# Mutating a minibinder against a TrmB domain protein

The target was the transcription regulator TrmB N-terminal domain-containing protein from the DPANN group.

Target sequence: MAELDVLSLRFREGGKHPLDSVLGPLERRVLDVLWAAPAPLRVREIHARLKDDSAQTSIAVMLDRLHDKGLVKRVAATGRGGTHYTYSPVASREETERKIVGRVVDRLIKTFGPSAVSYFDERFKKKR

Starting binder sequence: SEEKEKLFKELMKIAEDLYDGKISFEEALEMVRKMAKKVGSDELEELGFEVVYLYNWLIEKNQ

The predicted pose of the binder on its target:
Amino acid sequence: MAELDVLSLRFREGGKHPLDSVLGPLERRVLDVLWAAPAPLRVREIHARLKDDSAQTSIAVMLDRLHDKGLVKRVAATGRGGTHYTYSPVASREETERKIVGRVVDRLIKTFGPSAVSYFDERFKKKR
Amino acid sequence: SEEKEKLFKELMKIAEDLYDGKISFEEALEMVRKMAKKVGSDELEELGFEVVYLYNWLIEKNQ
């Protein structure tokens, strides 16, 4: 029987990537769509590329969350029918990965102070 | 503080044991959860999970 343990639910179905530690599944899929796109996309275009039954309002919520996390930027365009937003990633996937690694290290230093600094200093010295 | 130093050492031991293959990814996550629950800190749990994900990813990159 598949385990329904809360601990294992997030991690059985997909990768064990640092991005998955900070993003929900739909947030991750939305961001992946944006990284694959050659140009900024509207919500309707993102929805079409996801190929699932998620409502456009759910995708708009995910985009707001990604924007609040600093992973997506939005640009207003004015035309007939009012203001519309297009979305694009703030940075490449690789740059985003480096940013998340840096955030984890920064949080360790903020939380643990000299203990974390000393740890990384010693680890880097021994590695060289 | 002394308590923070002990917590940091406990967390990094978990991460290093994972990196060295002494424990599984799932075991590392459970150990972080237990450590965080002892202090009642959701913030520590989240940070500890992020560290475990990072170290697991480092294993994958070095293969």
């Amino acid at each position: 029987m598949a385990e329904l343990d809360v601990l294992s639910l997030r991690f059985r179905e997909g990768g064990k990537h640092p991005l998955d530690s900070v993003l929900g599944p739909l947030e991750r899929r939305v961001l992946d769509v944006l990284w694959a796109a050659p140009a900024p996309l509207r919500v309707r275009e993102i929805h079409a590329r996801l190929k699932d039954d998620s409502a456009q309002t759910s995708i708009a919520v995910m985009l707001d969350r990604l924007h609040d996390k600093g992973l997506v930027k939005r640009v207003a365009a004015t035309g007939r029918g009012g203001t519309h937003y297009t979305y694009s990633p703030v940075a490449s996937r690789e740059e985003t990965e480096r940013k998340i690694v840096g955030r984890v290290v920064d949080r360790l230093i903020k939380t643990f102070g000299p203990s974390a600094v000393s740890y990384f200093d010693e680890r880097f010295k021994k590695k060289r | 503080s002394e308590e923070k130093e002990k917590l940091f050492k406990e967390l990094m031991k978990i991460a290093e044991d994972l990196y060295d293959g002494k424990i599984s990814f799932e075991e590392a996550l459970e150990m972080v959860r237990k450590m965080a629950k002892k202090v009642g800190s959701d913030e520590l749990e989240e940070l500890g999970f992020e560290v475990v994900y990072l170290y697991n990813w480092l294993i994958e990159k070095n293969q």

All structures and effects on binding described here were computed, not measured.

## The binder's helices and the target's R107–Y119 stretch

The first variant was F8R+E46Q+L47F. In the starting binder, F8 lay against target F112, S115, A116 and Y119, E46 paired with target R107, and L47 rested on target R107, L108 and T111. Basically, the mutations pushed predicted binding sharply downward. No reliable complex emerged. A charge in place of F8 may have been costly, but its effect was not isolated.

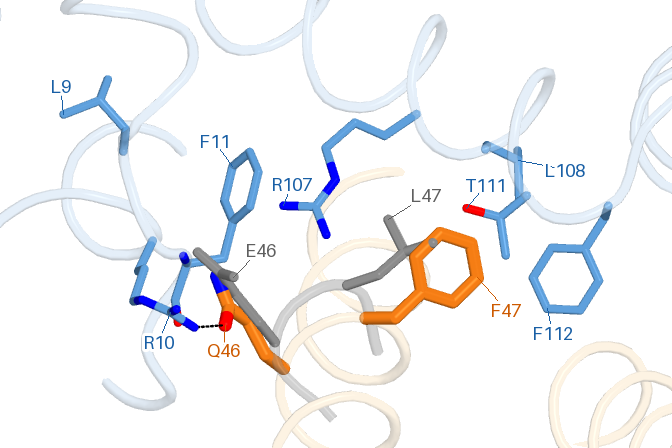
L47F and E46Q near target R107, L108 and T111, with old side chains gray, new ones orange and target residues blue. Only one of the repeated predictions is pictured each time, with dashes for its possible hydrogen bonds; a bond that most other predictions lack is treated as absent in the text.

L7A+F49R changed binder L7, which grazed target F112, and F49, which had no persistent partner. The modelled interface was less stable than that of the parent, the best design so far. A7 still grazed F112, R49 brushed target F11, and binder E26 lost its salt bridge to target K16, a possible contributor to the decline.

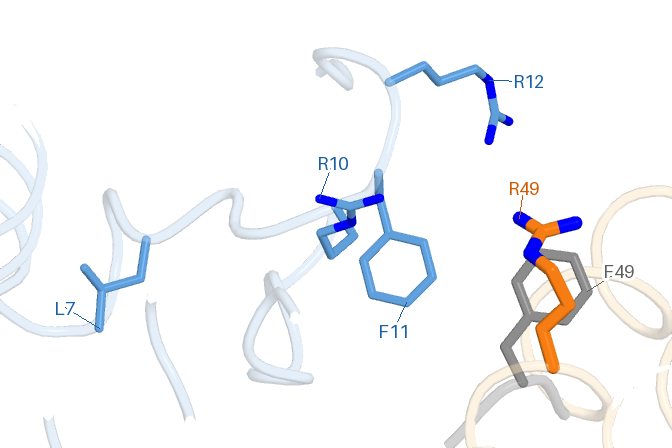
F49R beside target R10, F11 and R12.

K4Q+L29W+V51F altered binder K4, at the edge of target T111 and F112, along with L29 on target F11 and V51 on target L108. Our calculations indicated that this strongly disfavored complex formation. The binder could not be placed with confidence, perhaps because the larger rings crowded the interface or its own core.

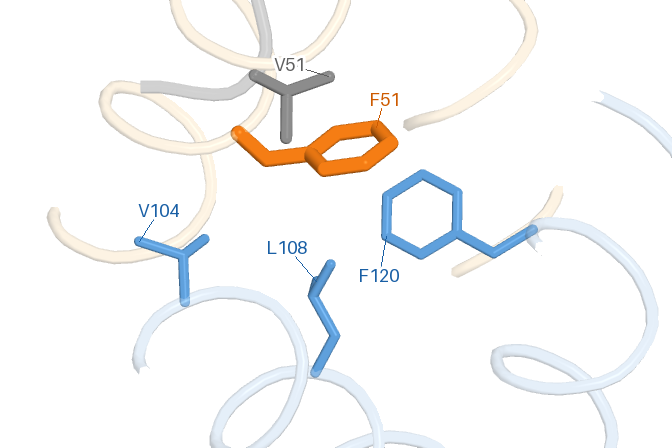
V51F near target V104, L108 and F120.

E43K reversed a binder charge that only skimmed target R107. The predicted consequence for complex formation was essentially none, and the parent stayed. K43 found no lasting partner, suggesting a peripheral position. Binder E26 again lost its bridge to target K16, so that loss alone probably did not explain the L7A+F49R result.

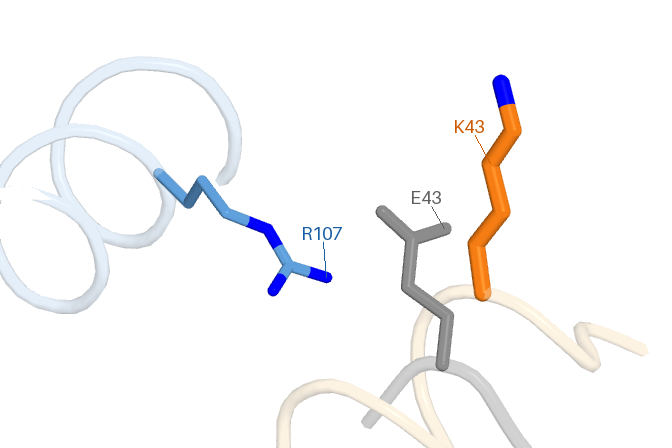
E43K beside target R107.

## Helix 3, the target's F11–S21 segment and the flanking helices

Y53S+L54R replaced binder Y53, nestled among target F11, K16, P18, D20 and S21, and L54, which met target V101. Predicted binding fell steeply, leaving no trustworthy arrangement to inspect. Removing a broad aromatic contact and putting a charge against a nonpolar patch were both plausible causes.

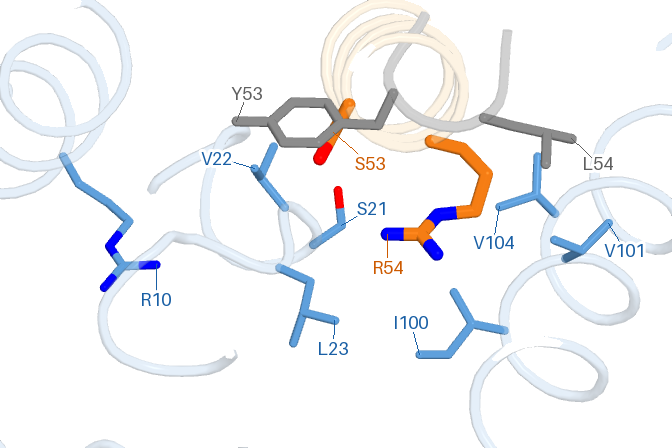
Y53S and L54R near target S21, V22, V101 and V104.

Y53F+L54V+Y55F changed the same two positions and also binder Y55, which hydrogen-bonded to target Y119. The interface was predicted to be more stable, and this variant became the parent. F53 added target H17 to its neighbors, V54 touched target P18 and V104 as well as V101, and F55 only brushed target Y119. Binder D42 also reached target L4, and binder E46 paired with target R10. Helix 3 may have seated more snugly, although no single mutation could take the credit.

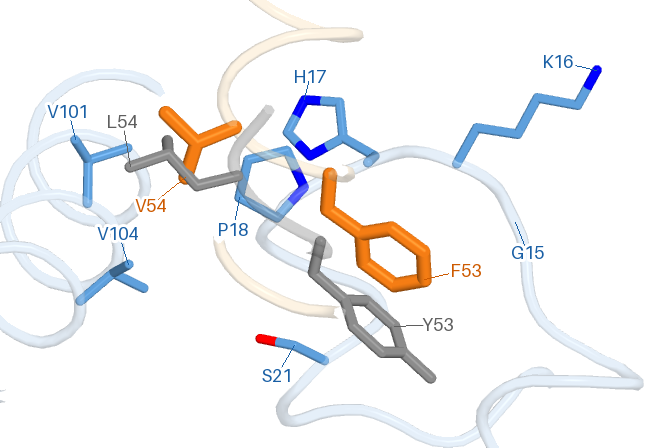
Y53F and L54V with target H17, P18, V101 and V104.

In that parent, binder M12 leaned on target Y119, F49 on target F11, and F53 on the target's F11–S21 segment. The next variant was M12H+F49M+F53W. By our calculations, it heavily disfavored the complex. H12 and M49 kept those partners, while W53 gained a hydrogen bond to the backbone of target G15 but left H17, P18 and D20. The recent contacts with target L4 and R10 also vanished. The larger ring may have fitted the loop poorly.

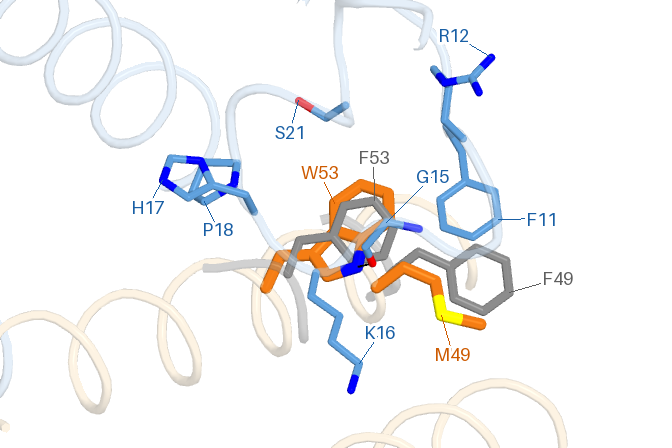
F53W and F49M beside target F11, G15, K16 and P18.

K4Q+F8N changed binder K4, lightly touching target T111 and F112, and F8, lodged among target F112, S115, A116 and Y119. The computed consequence was a large loss, with no dependable binding geometry. A small polar amide was probably a poor substitute for a ring between aromatic neighbors, though K4Q may have contributed.

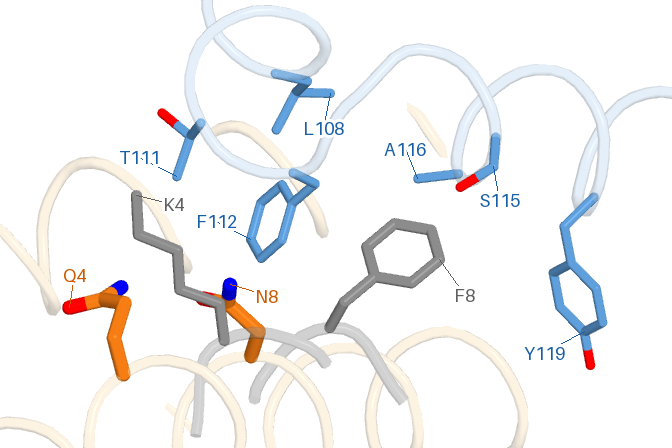
F8N and K4Q near target T111, F112, A116 and Y119.

## The binder's framework and aromatic contacts

A15G+E30D involved binder positions in helices 1 and 2 that had no sustained contact with the target. The pair moved predicted binding upward and was carried forward into the new parent. Neither new residue engaged the target, while binder D42 lost target L4 and binder V54 lost target P18. The contacts did not explain this gain.

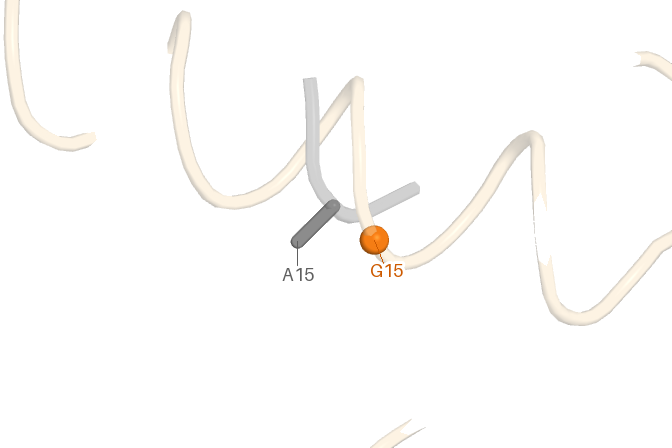
A15G, with no target residue close enough to be drawn.

K4N+F8V+F49R altered binder K4 near target T111 and F112, F8 on the target's F112–Y119 patch, and F49 on target F11. The resulting interface was expected to be much less stable. N4 hydrogen-bonded to the backbone of target T111 and met F112, V8 kept the ring's partners except target S115, and R49 stayed on target F11. Valine may have filled the space less completely than phenylalanine, and F49R had now appeared in two unfavorable combinations.

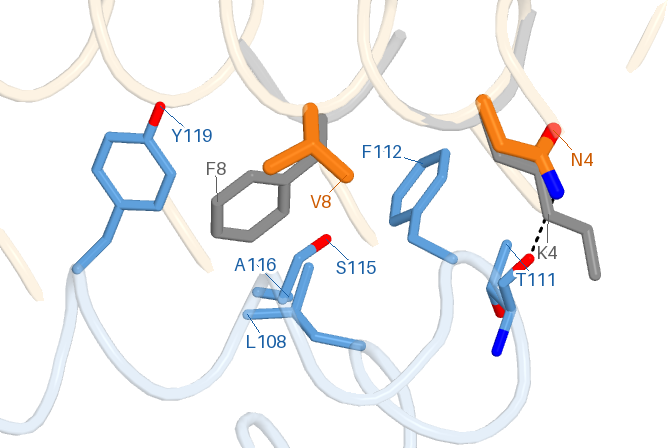
F8V and K4N with target T111, F112, S115 and Y119.

F25Y+W57S+E60S changed binder F25 on target K16, W57 across target H17, P18, E97 and V101, and E60 at the fringe of target H17. Our calculations indicated that complex formation was strongly disfavored. The binder shifted: S57 had no steady partner, Y25 and S60 merely grazed target V22 and R28, respectively, and binder F49 and F53 left target F11. Losing tryptophan's broad surface plausibly unseated this end of helix 3.

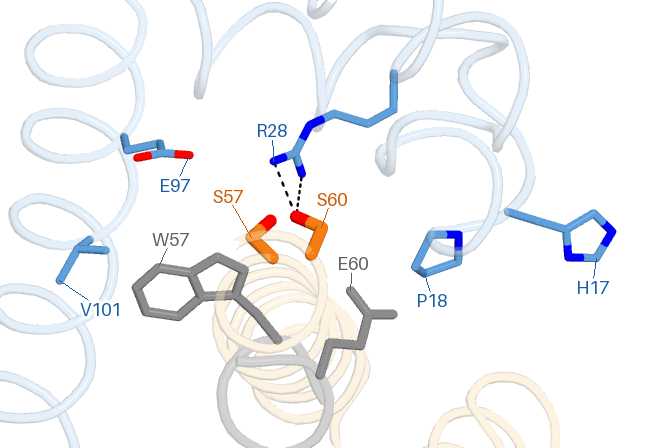
W57S and E60S near target H17, P18, R28 and V101.

## Charges facing target R107 and R123

E46D+E50I changed binder E46, then against target L7 and F11, and E50, which touched target S21 and V104 and formed a salt bridge with R107. The predicted consequence was no appreciable difference, so the parent was retained. D46 kept target F11, and I50 spread across target L9, R10, F11, S21 and V104. Extra packing may have offset the missing salt bridge.

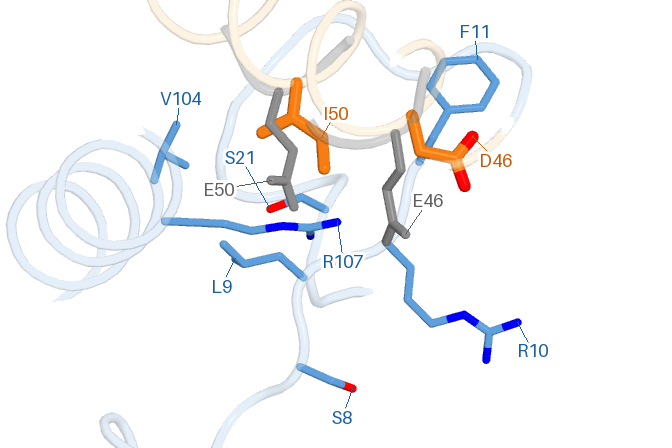
E50I and E46D among target L9, F11, V104 and R107.

E50K alone reversed the charge of that same binder partner of target R107. It pushed predicted binding downward. K50 still touched target S21 and V104 but brought a positive charge close to R107. Since isoleucine had been tolerated alongside E46D, repulsion without compensating packing was a likelier explanation than a strict need for glutamate.

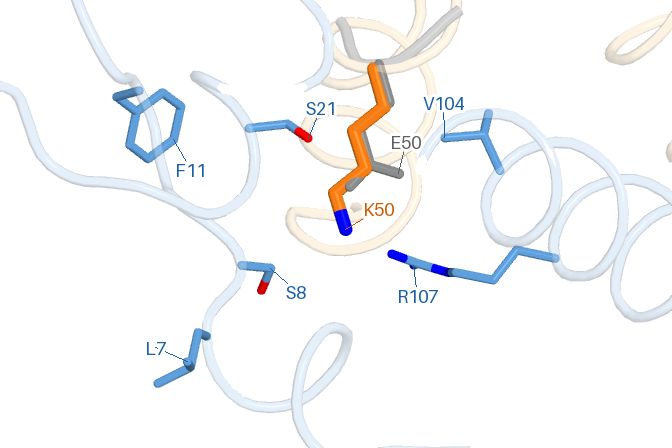
E50K beside target S21, V104 and R107.

E16Y+N56W replaced binder E16, which lay along target Y119, hydrogen-bonded to it and paired with target R123, and binder N56, which hydrogen-bonded to the backbone of target K16. The modelled interface was far less stable. Y16 touched Y119 and R123 without those polar bonds, and W56 only skimmed target H17. The binder moved, drawing its F25 and F53 off target K16. The original polar pairings may have helped hold its orientation.

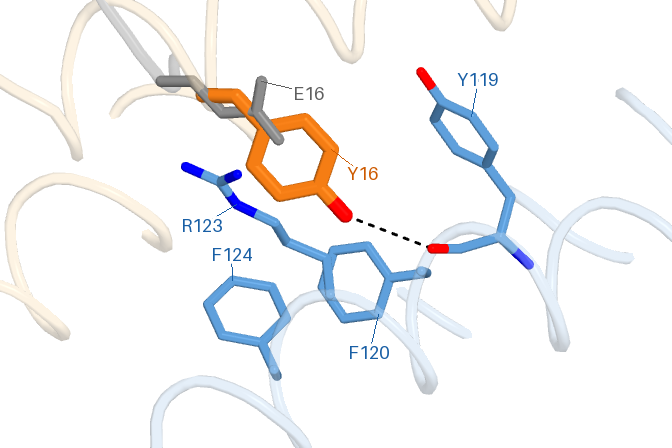
E16Y near target Y119, F120 and R123.

## The target's G15 loop and Y119 patch

F53Y restored the starting tyrosine where binder F53 contacted target F11, G15, K16, H17, P18 and D20. Our calculations indicated that this favored complex formation, and the variant became the parent. Y53 hydrogen-bonded to the backbone of target G15 and traded D20 for S21. Elsewhere, binder K4 bonded to the backbone of target T111, F49 reached target E13, and E50 gained a salt bridge to target R103.

Tyrosine probably suited the loop because it supplied a hydrogen bond while keeping target H17 and P18, which tryptophan had not managed. The starting design's Y53 had lacked that bond, so the benefit may have depended on the intervening mutations.

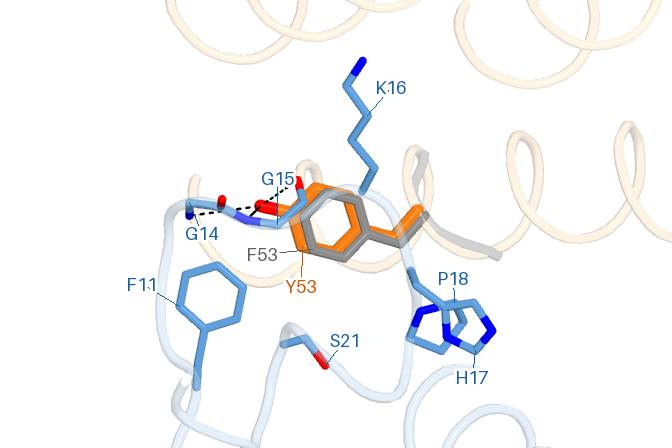
F53Y beside target G15, K16, H17 and P18.

E16D shortened the binder side chain that engaged target Y119 and R123 while preserving its charge. The computed consequence for complex formation was a loss. D16 kept both the hydrogen bond and the salt bridge but no longer lay against Y119, and the new contacts with target E13 and R103 disappeared. Glutamate's extra methylene apparently provided useful reach and packing.

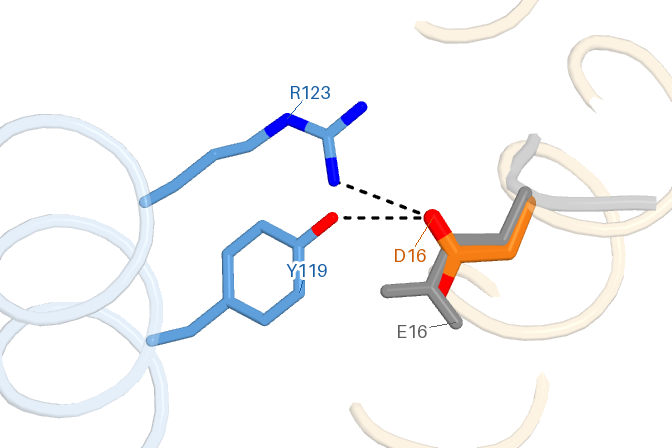
E16D with target Y119 and R123.

F8Y+E16I+Y53F changed binder F8 on the target's F112–Y119 patch, E16 at target Y119 and R123, and Y53 on the target's G15 loop. Together they drove predicted binding far downward. Y8 bonded to the backbone of target A116 but left S115, I16 touched only target R123, and F53 lost target S21 and the bond to G15. The last change undid a favorable mutation, and stripping the polar contacts from position 16 probably added to the cost.

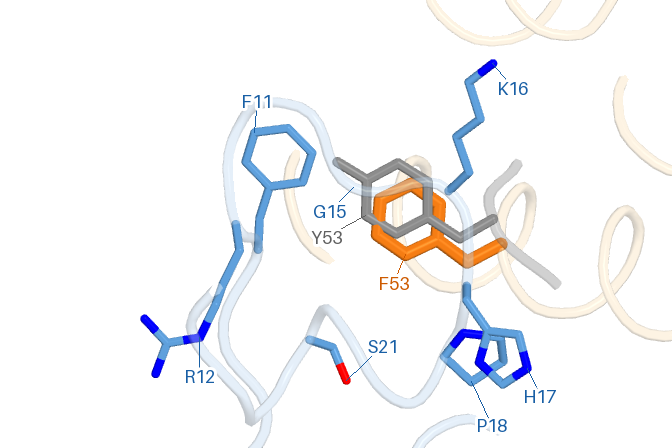
Y53F near target F11, G15, H17 and S21.

## The rims around target F112 and F11

K4V replaced the binder lysine that hydrogen-bonded to the backbone of target T111. The interface was predicted to be about as stable as before, and the parent stayed. V4 rested against target F112, so a small nonpolar contact may have compensated for the lost bond.

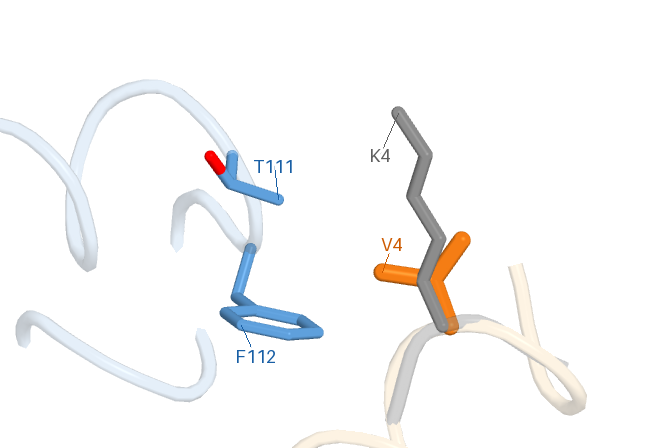
K4V beside target T111 and F112.

L11F+F25E+E46M changed binder L11, in slight contact with target L108, F25 on target K16, and E46 on target F11. Our calculations indicated that this greatly disfavored the complex. The binder's new F11 met target F112 and E25 formed a salt bridge with target K16, but M46 had no lasting partner. Packing was also lost between binder E16 and target Y119, F49 and target E13, and E50 and target F11. The mutations may have disturbed how the binder's helices fitted together, though the contacts did not establish a cause.

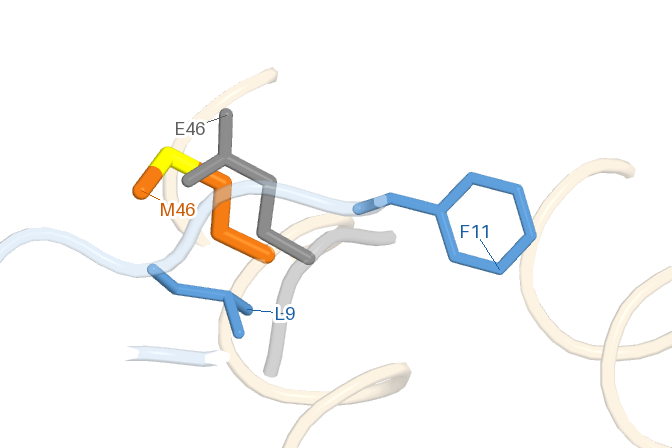
E46M near target L9 and F11.

## The interface as a whole

The best design was the parent produced by F53Y. It differed from the start by A15G+E30D+L54V+Y55F, had a confidently modelled interface, and was predicted to bind far better.

Final binder sequence: SEEKEKLFKELMKIGEDLYDGKISFEEALDMVRKMAKKVGSDELEELGFEVVYVFNWLIEKNQ

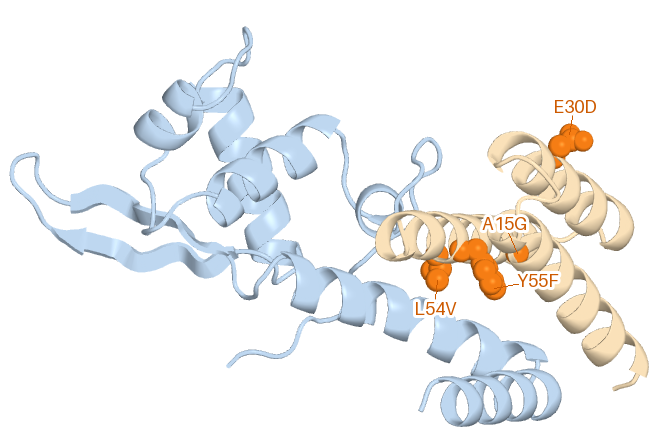
The whole final complex, with the target pale blue, the binder pale orange and side chains that differ from the start as orange spheres.

The predictions favored a binder with aromatic anchors on separate parts of the target: F8 against target F112, A116 and Y119, Y53 along the target's G15 loop, and W57 across target H17, P18 and V101. Only the preference for tyrosine over phenylalanine at position 53 was isolated; support for the other anchors came from combined mutations. Between them, the binder's aliphatic L47, V51 and V54 covered the target helix from V101 to T111.

Around this center, the models favored a full-length glutamate at binder position 16 for target Y119 and R123, and the best design kept N56 for the backbone of target K16. Binder position 50 accepted glutamate, or isoleucine together with E46D, while positions 4 and 43 tolerated the single mutations tried.

The predictions argued against lysine at binder position 50 and aspartate at 16. With less certainty about individual mutations, they also argued against shrinking the aromatic anchors, placing arginine at 8, 49 or 54, and introducing bulkier rings at 47, 51, 53 or 56.